Designing an Antibody Against a Nitrincola Glutaredoxin-like Domain

How does a binder fit a surface where greasy leucines lie beside acidic side chains, a histidine and exposed backbone? It has to cover nonpolar atoms while leaving polar groups with partners. That is the problem posed by this helix-and-loop site on the glutaredoxin-like domain (DUF836) from Nitrincola.

Target sequence: MLKLELMSTEGCHLCDEAEAVLQLSLPADQVEIDWVDIAYDDALMDQFATRIPVLYCPSTAQALDWPFSPEDVHAFLTSVLEG

Starting antibody Fv: VH: QVQLKESGPGLVAPSQSLSITCTVSGLSLSKISINWVRQPPGKGLEWLGMIYAKGFITYNSTLKSRLSISKDNSKSQIFLKMNSLQTIDDARYYCVRLNLKKPELKYWGQGTLVTVSA VL: QAVVTQESALTTSPGETVTLTCRSSTGAVTTAFFANWVQEKPDHLFTGLIGATSNRIPGVPARFSGSLIGDKAALTITGAQTEDEAIYFCALYFQLSWVFGGGTKLTVL

Structure prediction before any mutation:
């Protein structure tokens, strides 16, 4: 099971756009995507506050910054899955 | 050059399990992604699933409950297991190398015929 | 559950231009679906022709081209040859999965 995180916060309209791109790009039943509210974690705020939304892979520490298209998500996953 | 060769049982009794091996030469399995595809007699192609270089697997959602894909990098082999076979599973089964960066379905094995009958 | 639809059969003549199409039940086929075209010849010989919508795979004759036309992926054979008589499958890649069309039988008379 591939686990990804979407770094975001409440009230982030760009994060809603990113989620829509991910729904088009990733199978909901075969990839786990956790929505992460960075506002409650000082380390995540230090790392991501000016960059959200960010698609993050914890197991490889790779990140894809917004804006991203479905093609960009494919390239990111190619790096994660074949690396 | 990359070559793929499927090896399977030929004939399988109904309700039994199918096991097919894809042997890959010319590249390390730790660096490539492999698909399983089948073609029933006189019909089109059906994608079964894929194993990525780093071991992640996706399945055809309609067949997922009956399928298992695995690999052994040291033997350069990828395995397909399918449970509860019926005559609708009669097909030629292929392994196909995906160039994921493109993506491209460039290299196809010759396929192995599986017939489900008593 | 996506369904990919192709013409079941087309007939052309040597030297003519023919276009095969590939439609998705999910909506317009865009470059995000990375359309592939694959040729099947007797005896169960499969050869990749086009990847990522329009990229001709090395070694494929220049008469084969891929594109998007309207909401569909398309394979065009410019100046069809008798050896192009085959079955042509399109495949769409999305959500980490492949979906194949039913195949188009091309007859060259």
């Amino acid at each position: 099971m591939l686990k990804l995180e979407l770094m975001s916060t409440e009230g982030c309209h760009l994060c809603d756009e990113a989620e829509a791109v991910l729904q088009l790009s990733l199978p909901a039943d075969q990839v786990e995507i956790d929505w992460v509210d960075i506002a409650y974690d000082d380390a995540l705020m230090d790392q991501f506050a000016t960059r959200i939304p960010v698609l993050y892979c914890p197991s490889t520490a790779q990140a894809l910054d917004w804006p991203f298209s479905p093609e960009d998500v494919h390239a990111f996953l190619t790096s994660v899955l074949e690396g | 050059q990359v070559q793929l060769k499927e090896s399977g049982p030929g004939l399988v009794a109904p309700s039994q399990s199918l096991s097919i091996t894809c042997t890959v030469s010319g590249l390390s399995l730790s660096k490539i992604s492999i698909n399983w595809v089948r073609q029933p007699p006189g019909k089109g192609l059906e994608w079964l699933g894929m194993i990525y270089a780093k071991g992640f697997i996706t399945y055809n959602s309609t067949l997922k409950s009956r399928l298992s894909i695995s690999k052994d990098n040291s033997k350069s082999q990828i395995f397909l297991k399918m449970n509860s076979l019926q005559t609708i599973d009669d097909a030629r089964y292929y392994c196909v190398r995906l160039n994921l960066k493109k993506p491209e379905l460039k290299y196809w094995g010759q396929g192995t015929l599986v017939t489900v009958s008593a | 559950q996506a369904v990919v639809t192709q013409e079941s059969a087309l007939t052309t003549s040597p030297g003519e231009t023919v276009t095969l199409t590939c439609r998705s039940s999910t909506g317009a086929v865009t470059t995000a679906f990375f359309a592939n075209w694959v040729q099947e010849k007797p005896d169960h010989l499969f050869t990749g022709l086009i990847g990522a919508t329009s990229n001709r795979i090395p070694g494929v004759p220049a008469r084969f081209s891929g594109s998007l036309i309207g909401d569909k992926a398309a394979l065009t054979i410019t100046g069809a040859q008798t050896e192009d008589e085959a079955i042509y499958f399109c495949a769409l890649y999305f959500q980490l999965s492949w979906v194949f069309g039913g195949g188009t039988k091309l007859t060259v008379l």

All structures and outcomes here are computed predictions, and none is measured in a laboratory. H: and L: mark the binder's heavy and light chains, numbered sequentially along each chain; unprefixed residues belong to the target. Each mutant is compared with the baseline, the best design so far.

1. Q: H:Pro103, in CDR-H3, rests against His74. Does changing H:proline 103 to arginine strengthen the hold on the target? A: No, predicted binding gets far weaker. Arginine still touches His74, but the backbone of H:Leu100 loses its hydrogen bond to that residue. Proline's rigidity may keep the loop in position.

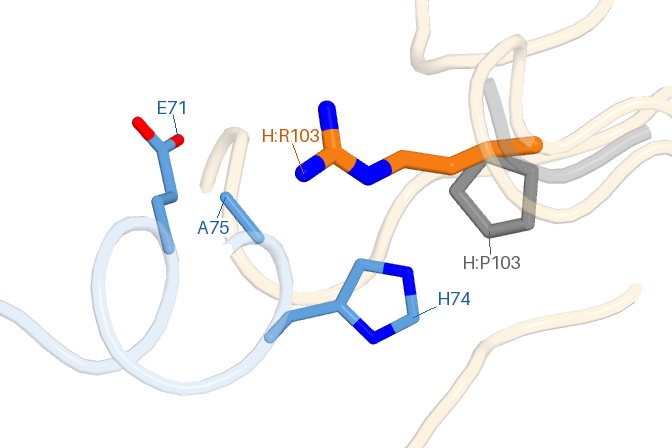
H:proline 103 to arginine, with the old side chain gray, the new one orange, and target residues Glu71, His74 and Ala75 blue. In every panel, a dashed line is a polar contact in that particular model; only those that persist from model to model count as bonds in the text.

2. Q: H:Leu100 contacts His74, Thr78 and Glu82, while L:Ala32 touches Pro70 and hydrogen-bonds through its backbone to Glu71. For tighter binding, is H:leucine 100 to lysine with L:alanine 32 to isoleucine worth synthesizing? A: No, it is predicted to bind far worse. Lysine only grazes Thr78 and Glu82, and isoleucine keeps Pro70 but loses the Glu71 bond. Either substitution could be responsible.

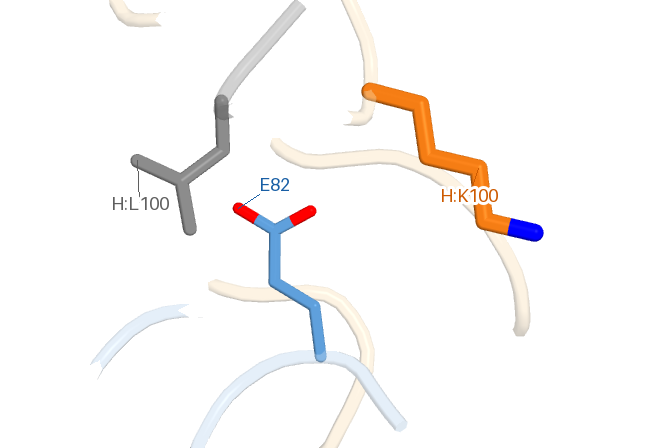
H:leucine 100 to lysine near Glu82, with the old binder overlaid on the new pose.

3. Q: The backbone of H:Tyr59, in CDR-H2, hydrogen-bonds to Gln30. Is binding diminished by changing H:tyrosine 59 to valine? A: No, predicted binding is about the same, and the baseline stays. The bond persists, presumably because it does not need the ring.

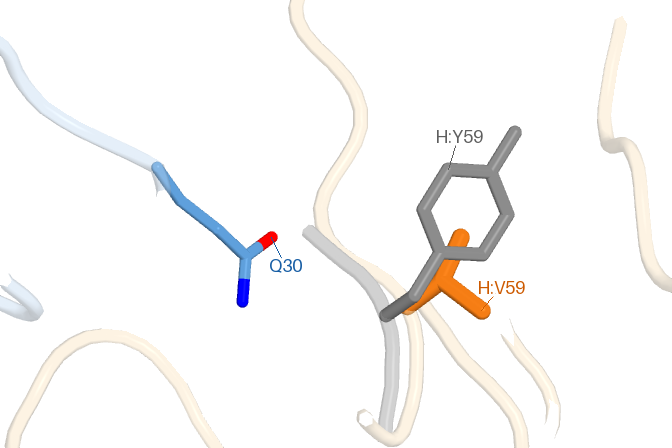
H:tyrosine 59 to valine beside Gln30.

4. Q: H:Thr58, in CDR-H2, lies against Gln30. Does H:threonine 58 to isoleucine improve or worsen binding? A: It improves predicted binding and joins the baseline. Isoleucine keeps the Gln30 contact, and new hydrogen bonds link the H:Ser33 backbone to Glu82, H:Lys54 to the Val80 backbone, and H:Ser61 to Asp29. The larger nonpolar side chain may seat the loop better.

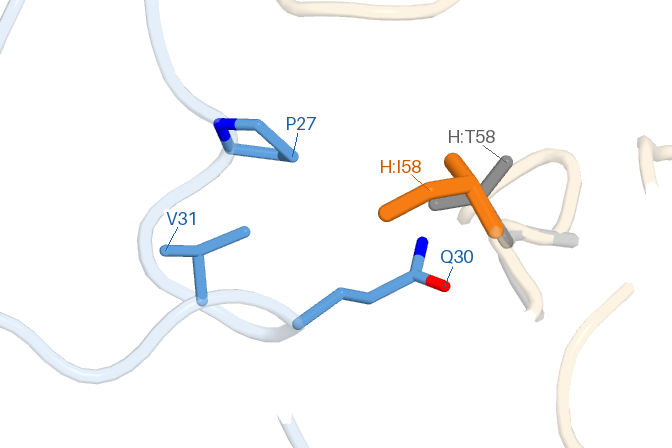
H:threonine 58 to isoleucine among Pro27, Gln30 and Val31.

5. Q: In CDR-H3, H:Leu98 makes no lasting target contact, while H:Leu100 lies along the helix bearing His74. Does H:leucine 98 to phenylalanine with H:leucine 100 to methionine strengthen the hold? A: No, predicted binding stays roughly where it was, and neither is kept. Phenylalanine finds no steady partner. Methionine preserves leucine's contacts and adds Leu77, while H:Lys54 loses its Val80 bond. A flexible nonpolar chain seems able to stand in for leucine.

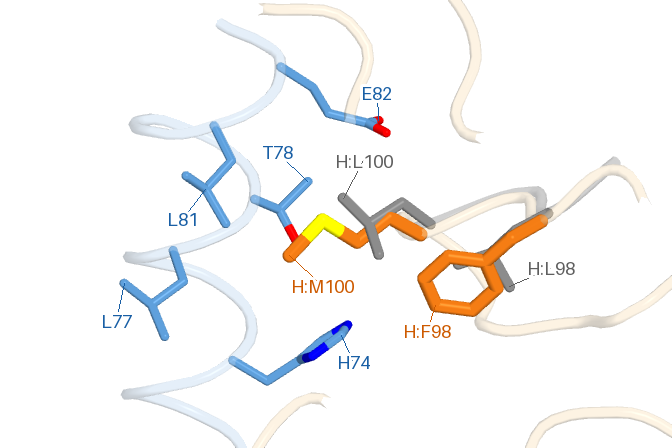
H:leucine 98 to phenylalanine and H:leucine 100 to methionine, with His74, Leu77, Thr78 and Glu82.

6. Q: H:Phe56, in CDR-H2, covers Met1, Leu2 and Leu81; H:Asn99, in CDR-H3, has no stable target contact. Is H:phenylalanine 56 to isoleucine with H:asparagine 99 to isoleucine worth synthesizing? A: Yes, likely so: predicted binding improves, and both enter the baseline. H:Ile56 keeps Leu2 and Leu81 but loses Met1, and H:Ile99 gains no steady contact. Elsewhere, links to Val80 and Leu77 disappear. The contacts do not explain the gain, and neither substitution can be credited alone.

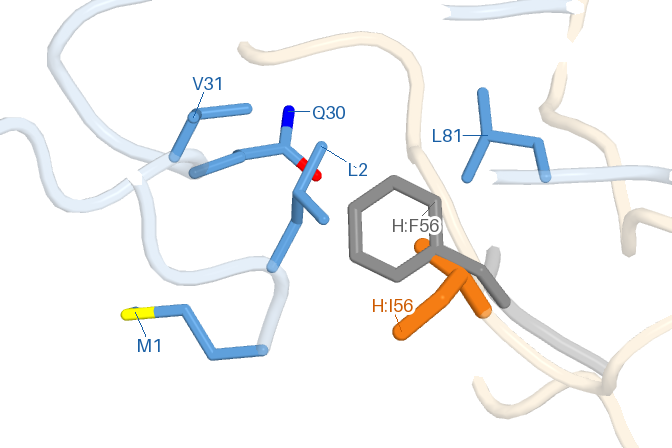
H:phenylalanine 56 to isoleucine near Met1, Leu2 and Leu81.

7. Q: H:Ser33, in CDR-H1, hydrogen-bonds to Glu82, which H:Leu100 also touches. Is binding diminished by H:serine 33 to histidine with H:leucine 100 to asparagine? A: Yes, predicted binding falls sharply. Histidine meets Glu82 without the hydrogen bond, and asparagine merely brushes it. The binder shifts, and H:Lys54 loses Leu81. Disturbing both partners of Glu82 may unseat this edge.

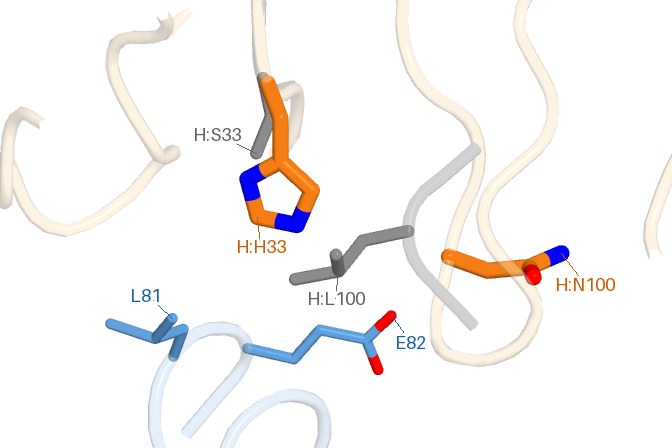
H:serine 33 to histidine and H:leucine 100 to asparagine near Leu81 and Glu82, with the old binder overlaid on the new pose.

8. Q: H:Leu100 spans His74, Thr78 and Glu82. Does H:leucine 100 to alanine improve or worsen binding? A: It greatly worsens predicted binding. The backbone hydrogen-bonds to His74 and Thr78, but close packing remains only with Glu82. A methyl group is probably too small to cover this helix face.

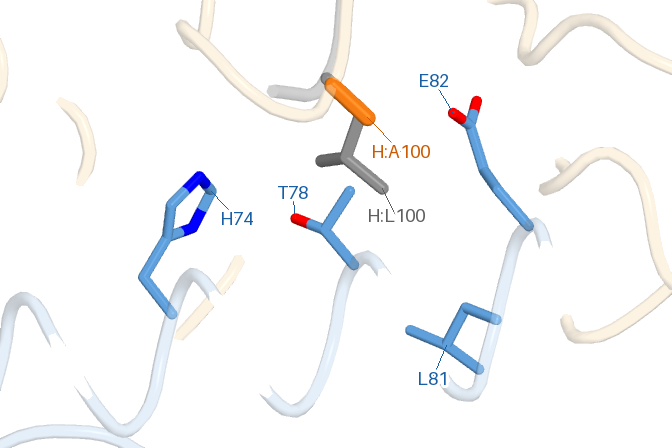
H:leucine 100 to alanine beside His74, Thr78 and Glu82.

9. Q: H:Ile57, in CDR-H2, grazes Gln30, and L:Tyr93, in CDR-L3, leans on His74. Does H:isoleucine 57 to threonine with L:tyrosine 93 to lysine strengthen the hold? A: No, modelled binding gets far weaker. Threonine still grazes Gln30, but lysine hardly reaches His74, and H:Leu100 also loses its packing there. Losing the aromatic ring is a plausible cause, though it is not tested alone.

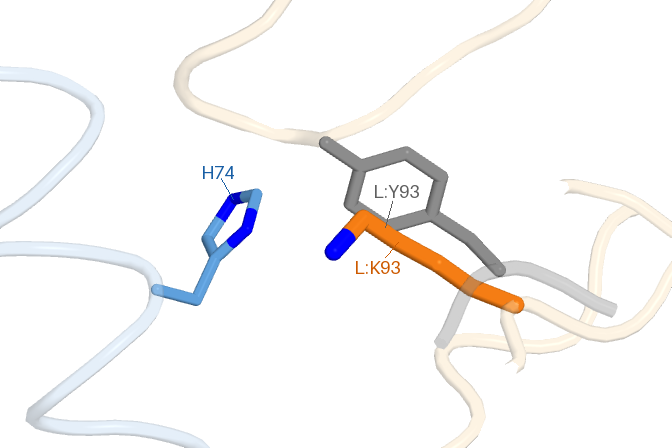
L:tyrosine 93 to lysine beside His74.

10. Q: H:Leu100 touches Thr78 without hydrogen-bonding to it. Is H:leucine 100 to histidine worth synthesizing? A: No, it is expected to bind far worse. Histidine retains leucine's contacts and adds a hydrogen bond to Thr78, so the contacts do not explain the loss. Burying a polar ring may cost more than that bond repays.

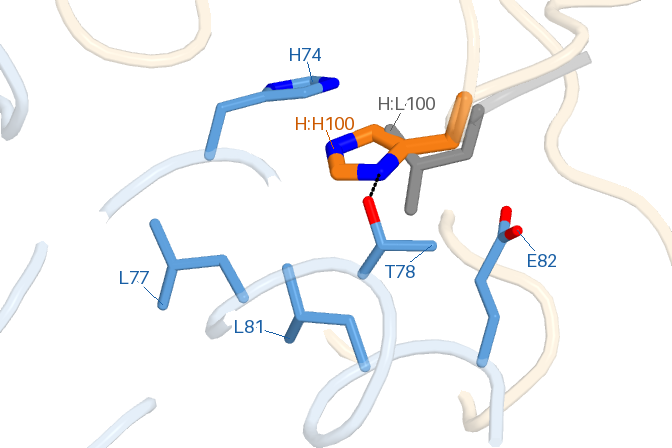
H:leucine 100 to histidine among His74, Thr78 and Glu82.

11. Q: H:Ile56 contacts Leu2 and Leu81, and H:Leu100 contacts His74, Thr78 and Glu82. Is binding diminished by H:isoleucine 56 to threonine with H:leucine 100 to tyrosine? A: No, predicted binding is about level, and the baseline stays. Threonine loses Leu2, while tyrosine keeps leucine's contacts, reaches Leu81 and adds hydrogen bonds to His74. Both substitutions may be harmless, or their effects may cancel.

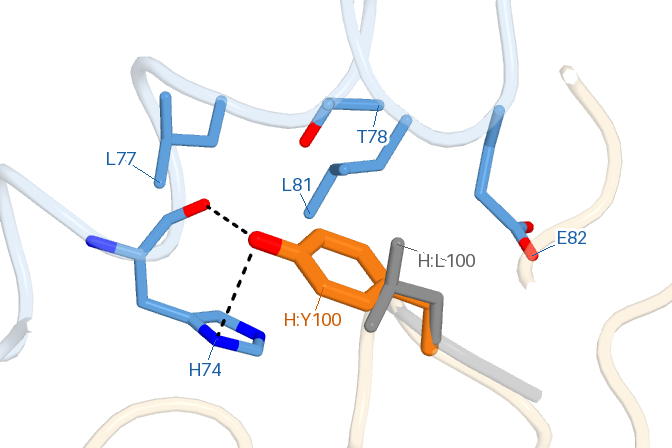
H:leucine 100 to tyrosine with His74, Thr78, Leu81 and Glu82.

12. Q: H:Leu100 touches the acidic Glu82 as well as His74 and Thr78. Does H:leucine 100 to lysine, on its own, improve or worsen binding? A: It worsens predicted binding severely. Lysine loses His74 and Thr78 and only skims Glu82. Its charge probably favors water over this snug site, despite the nearby acid.

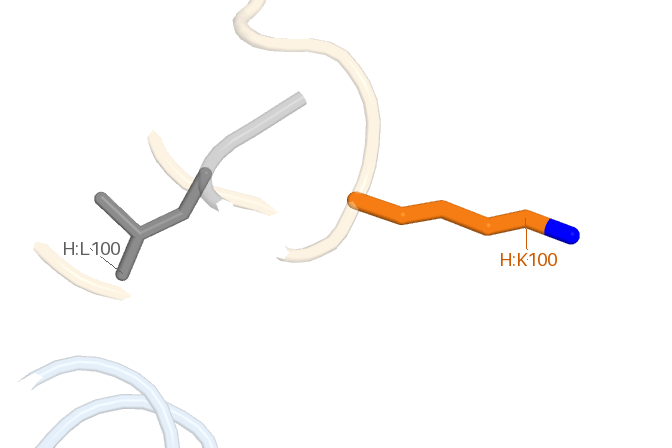
H:leucine 100 to lysine, with the old binder overlaid on the new pose and no target residue close enough to draw.

13. Q: H:Tyr59 bonds to Gln30, and H:Leu100 both bonds to and rests against His74. Does H:tyrosine 59 to valine with H:leucine 100 to isoleucine strengthen the hold? A: No, computed binding gets far weaker. Both backbone bonds survive, but isoleucine trades packing against His74 for Leu81. Since the valine is neutral on an earlier baseline, suspicion falls on isoleucine, whose branch near the backbone may fit poorly.

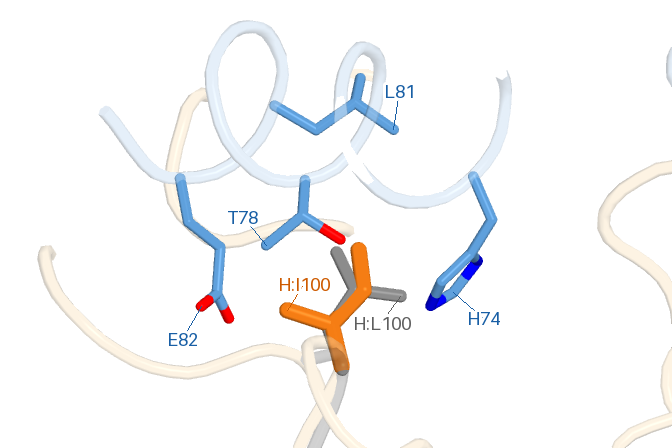
H:leucine 100 to isoleucine near His74, Thr78, Leu81 and Glu82.

14. Q: H:Ile32, in CDR-H1, makes glancing contact with Glu82. Is H:isoleucine 32 to threonine worth synthesizing for tighter binding? A: Probably not; predicted binding looks unchanged, and the baseline stays. Threonine's contact is just as faint, suggesting that this side chain contributes little.

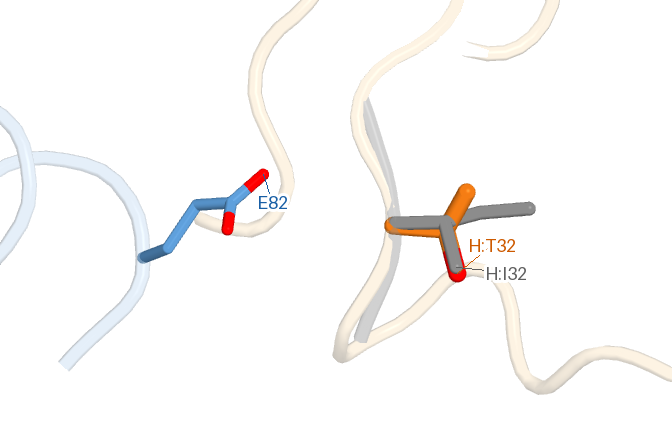
H:isoleucine 32 to threonine near Glu82.

15. Q: H:Leu100 lays a nonpolar side chain across His74, Thr78 and Glu82. Is binding diminished by H:leucine 100 to serine? A: Yes, predicted binding is greatly diminished. Serine keeps the backbone bond to His74 and hydrogen-bonds to Glu82, but leucine's packing is gone. The new bond apparently cannot replace that coverage.

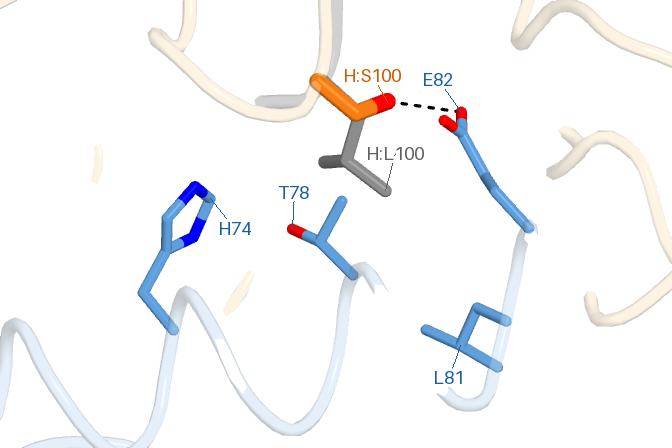
H:leucine 100 to serine beside His74, Thr78 and Glu82.

16. Q: H:Tyr52, in CDR-H2, sits against Leu81. Does H:tyrosine 52 to phenylalanine improve or worsen binding? A: It improves predicted binding and joins the baseline. The ring still meets Leu81, while H:Ile56 gains Met1 and H:Ile58 gains Pro27. Removing the hydroxyl may let the loop settle against this nonpolar patch.

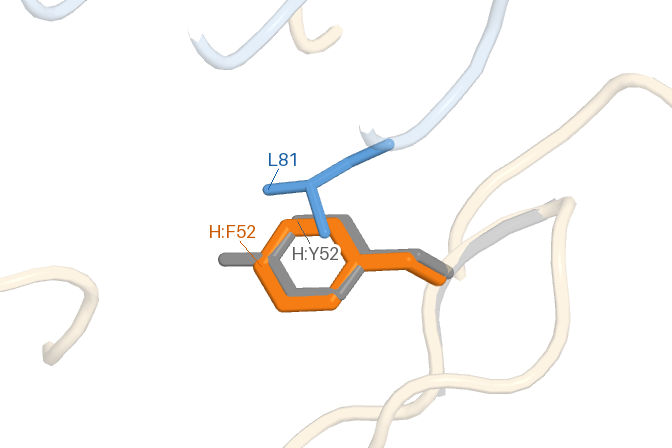
H:tyrosine 52 to phenylalanine beside Leu81.

17. Q: H:Lys54, in CDR-H2, touches Leu81, Glu82 and Gly83, hydrogen-bonding to the backbones of Leu81 and Gly83. Does H:lysine 54 to methionine strengthen the hold? A: No, predicted binding gets weaker. Methionine keeps only the Leu81 interactions, and H:Ser33 loses its bonds to Glu82. Lysine's positive amine probably suits the target's acidic C-terminal end.

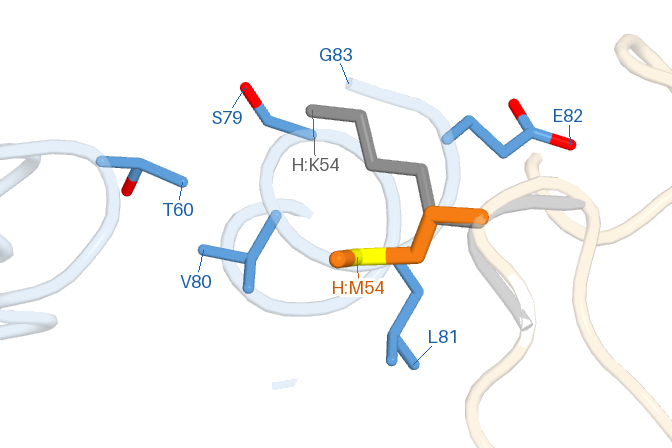
H:lysine 54 to methionine near Leu81, Glu82 and Gly83.

The best design is mutant 16, which is predicted to bind far better than the start, with a confidently modelled interface. It carries H:tyrosine 52 to phenylalanine, H:phenylalanine 56 to isoleucine, H:threonine 58 to isoleucine and H:asparagine 99 to isoleucine.

Final sequence: VH: QVQLKESGPGLVAPSQSLSITCTVSGLSLSKISINWVRQPPGKGLEWLGMIFAKGIIIYNSTLKSRLSISKDNSKSQIFLKMNSLQTIDDARYYCVRLILKKPELKYWGQGTLVTVSA VL: QAVVTQESALTTSPGETVTLTCRSSTGAVTTAFFANWVQEKPDHLFTGLIGATSNRIPGVPARFSGSLIGDKAALTITGAQTEDEAIYFCALYFQLSWVFGGGTKLTVL

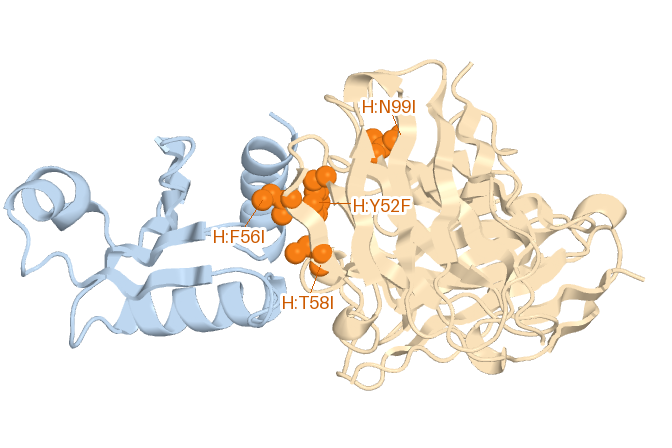
The final complex, with the target pale blue, the binder pale orange and the substituted side chains as orange spheres.

What does this target want? Along the helix bearing His74, Thr78 and Glu82, the predictions favor a sizeable, largely nonpolar side chain at H:100. Leucine serves well, and methionine and tyrosine are tolerated in double mutants. They also favor keeping H:Pro103 and, less certainly, L:Tyr93 against His74.

Around Leu81, Leu2 and Pro27, the predictions favor a nonpolar CDR-H2 face with H:Phe52 and H:Ile58, plus H:Ile56, whose benefit is seen only together with H:Ile99. At Glu82 and Gly83, they favor hydrogen-bond donors: positively charged H:Lys54 and probably small H:Ser33.

The predictions argue against alanine, serine, histidine or lysine at H:100, and probably against asparagine or isoleucine too. An extra hydrogen bond or a nearby opposite charge is a poor reason to give up a well-fitted nonpolar side chain there.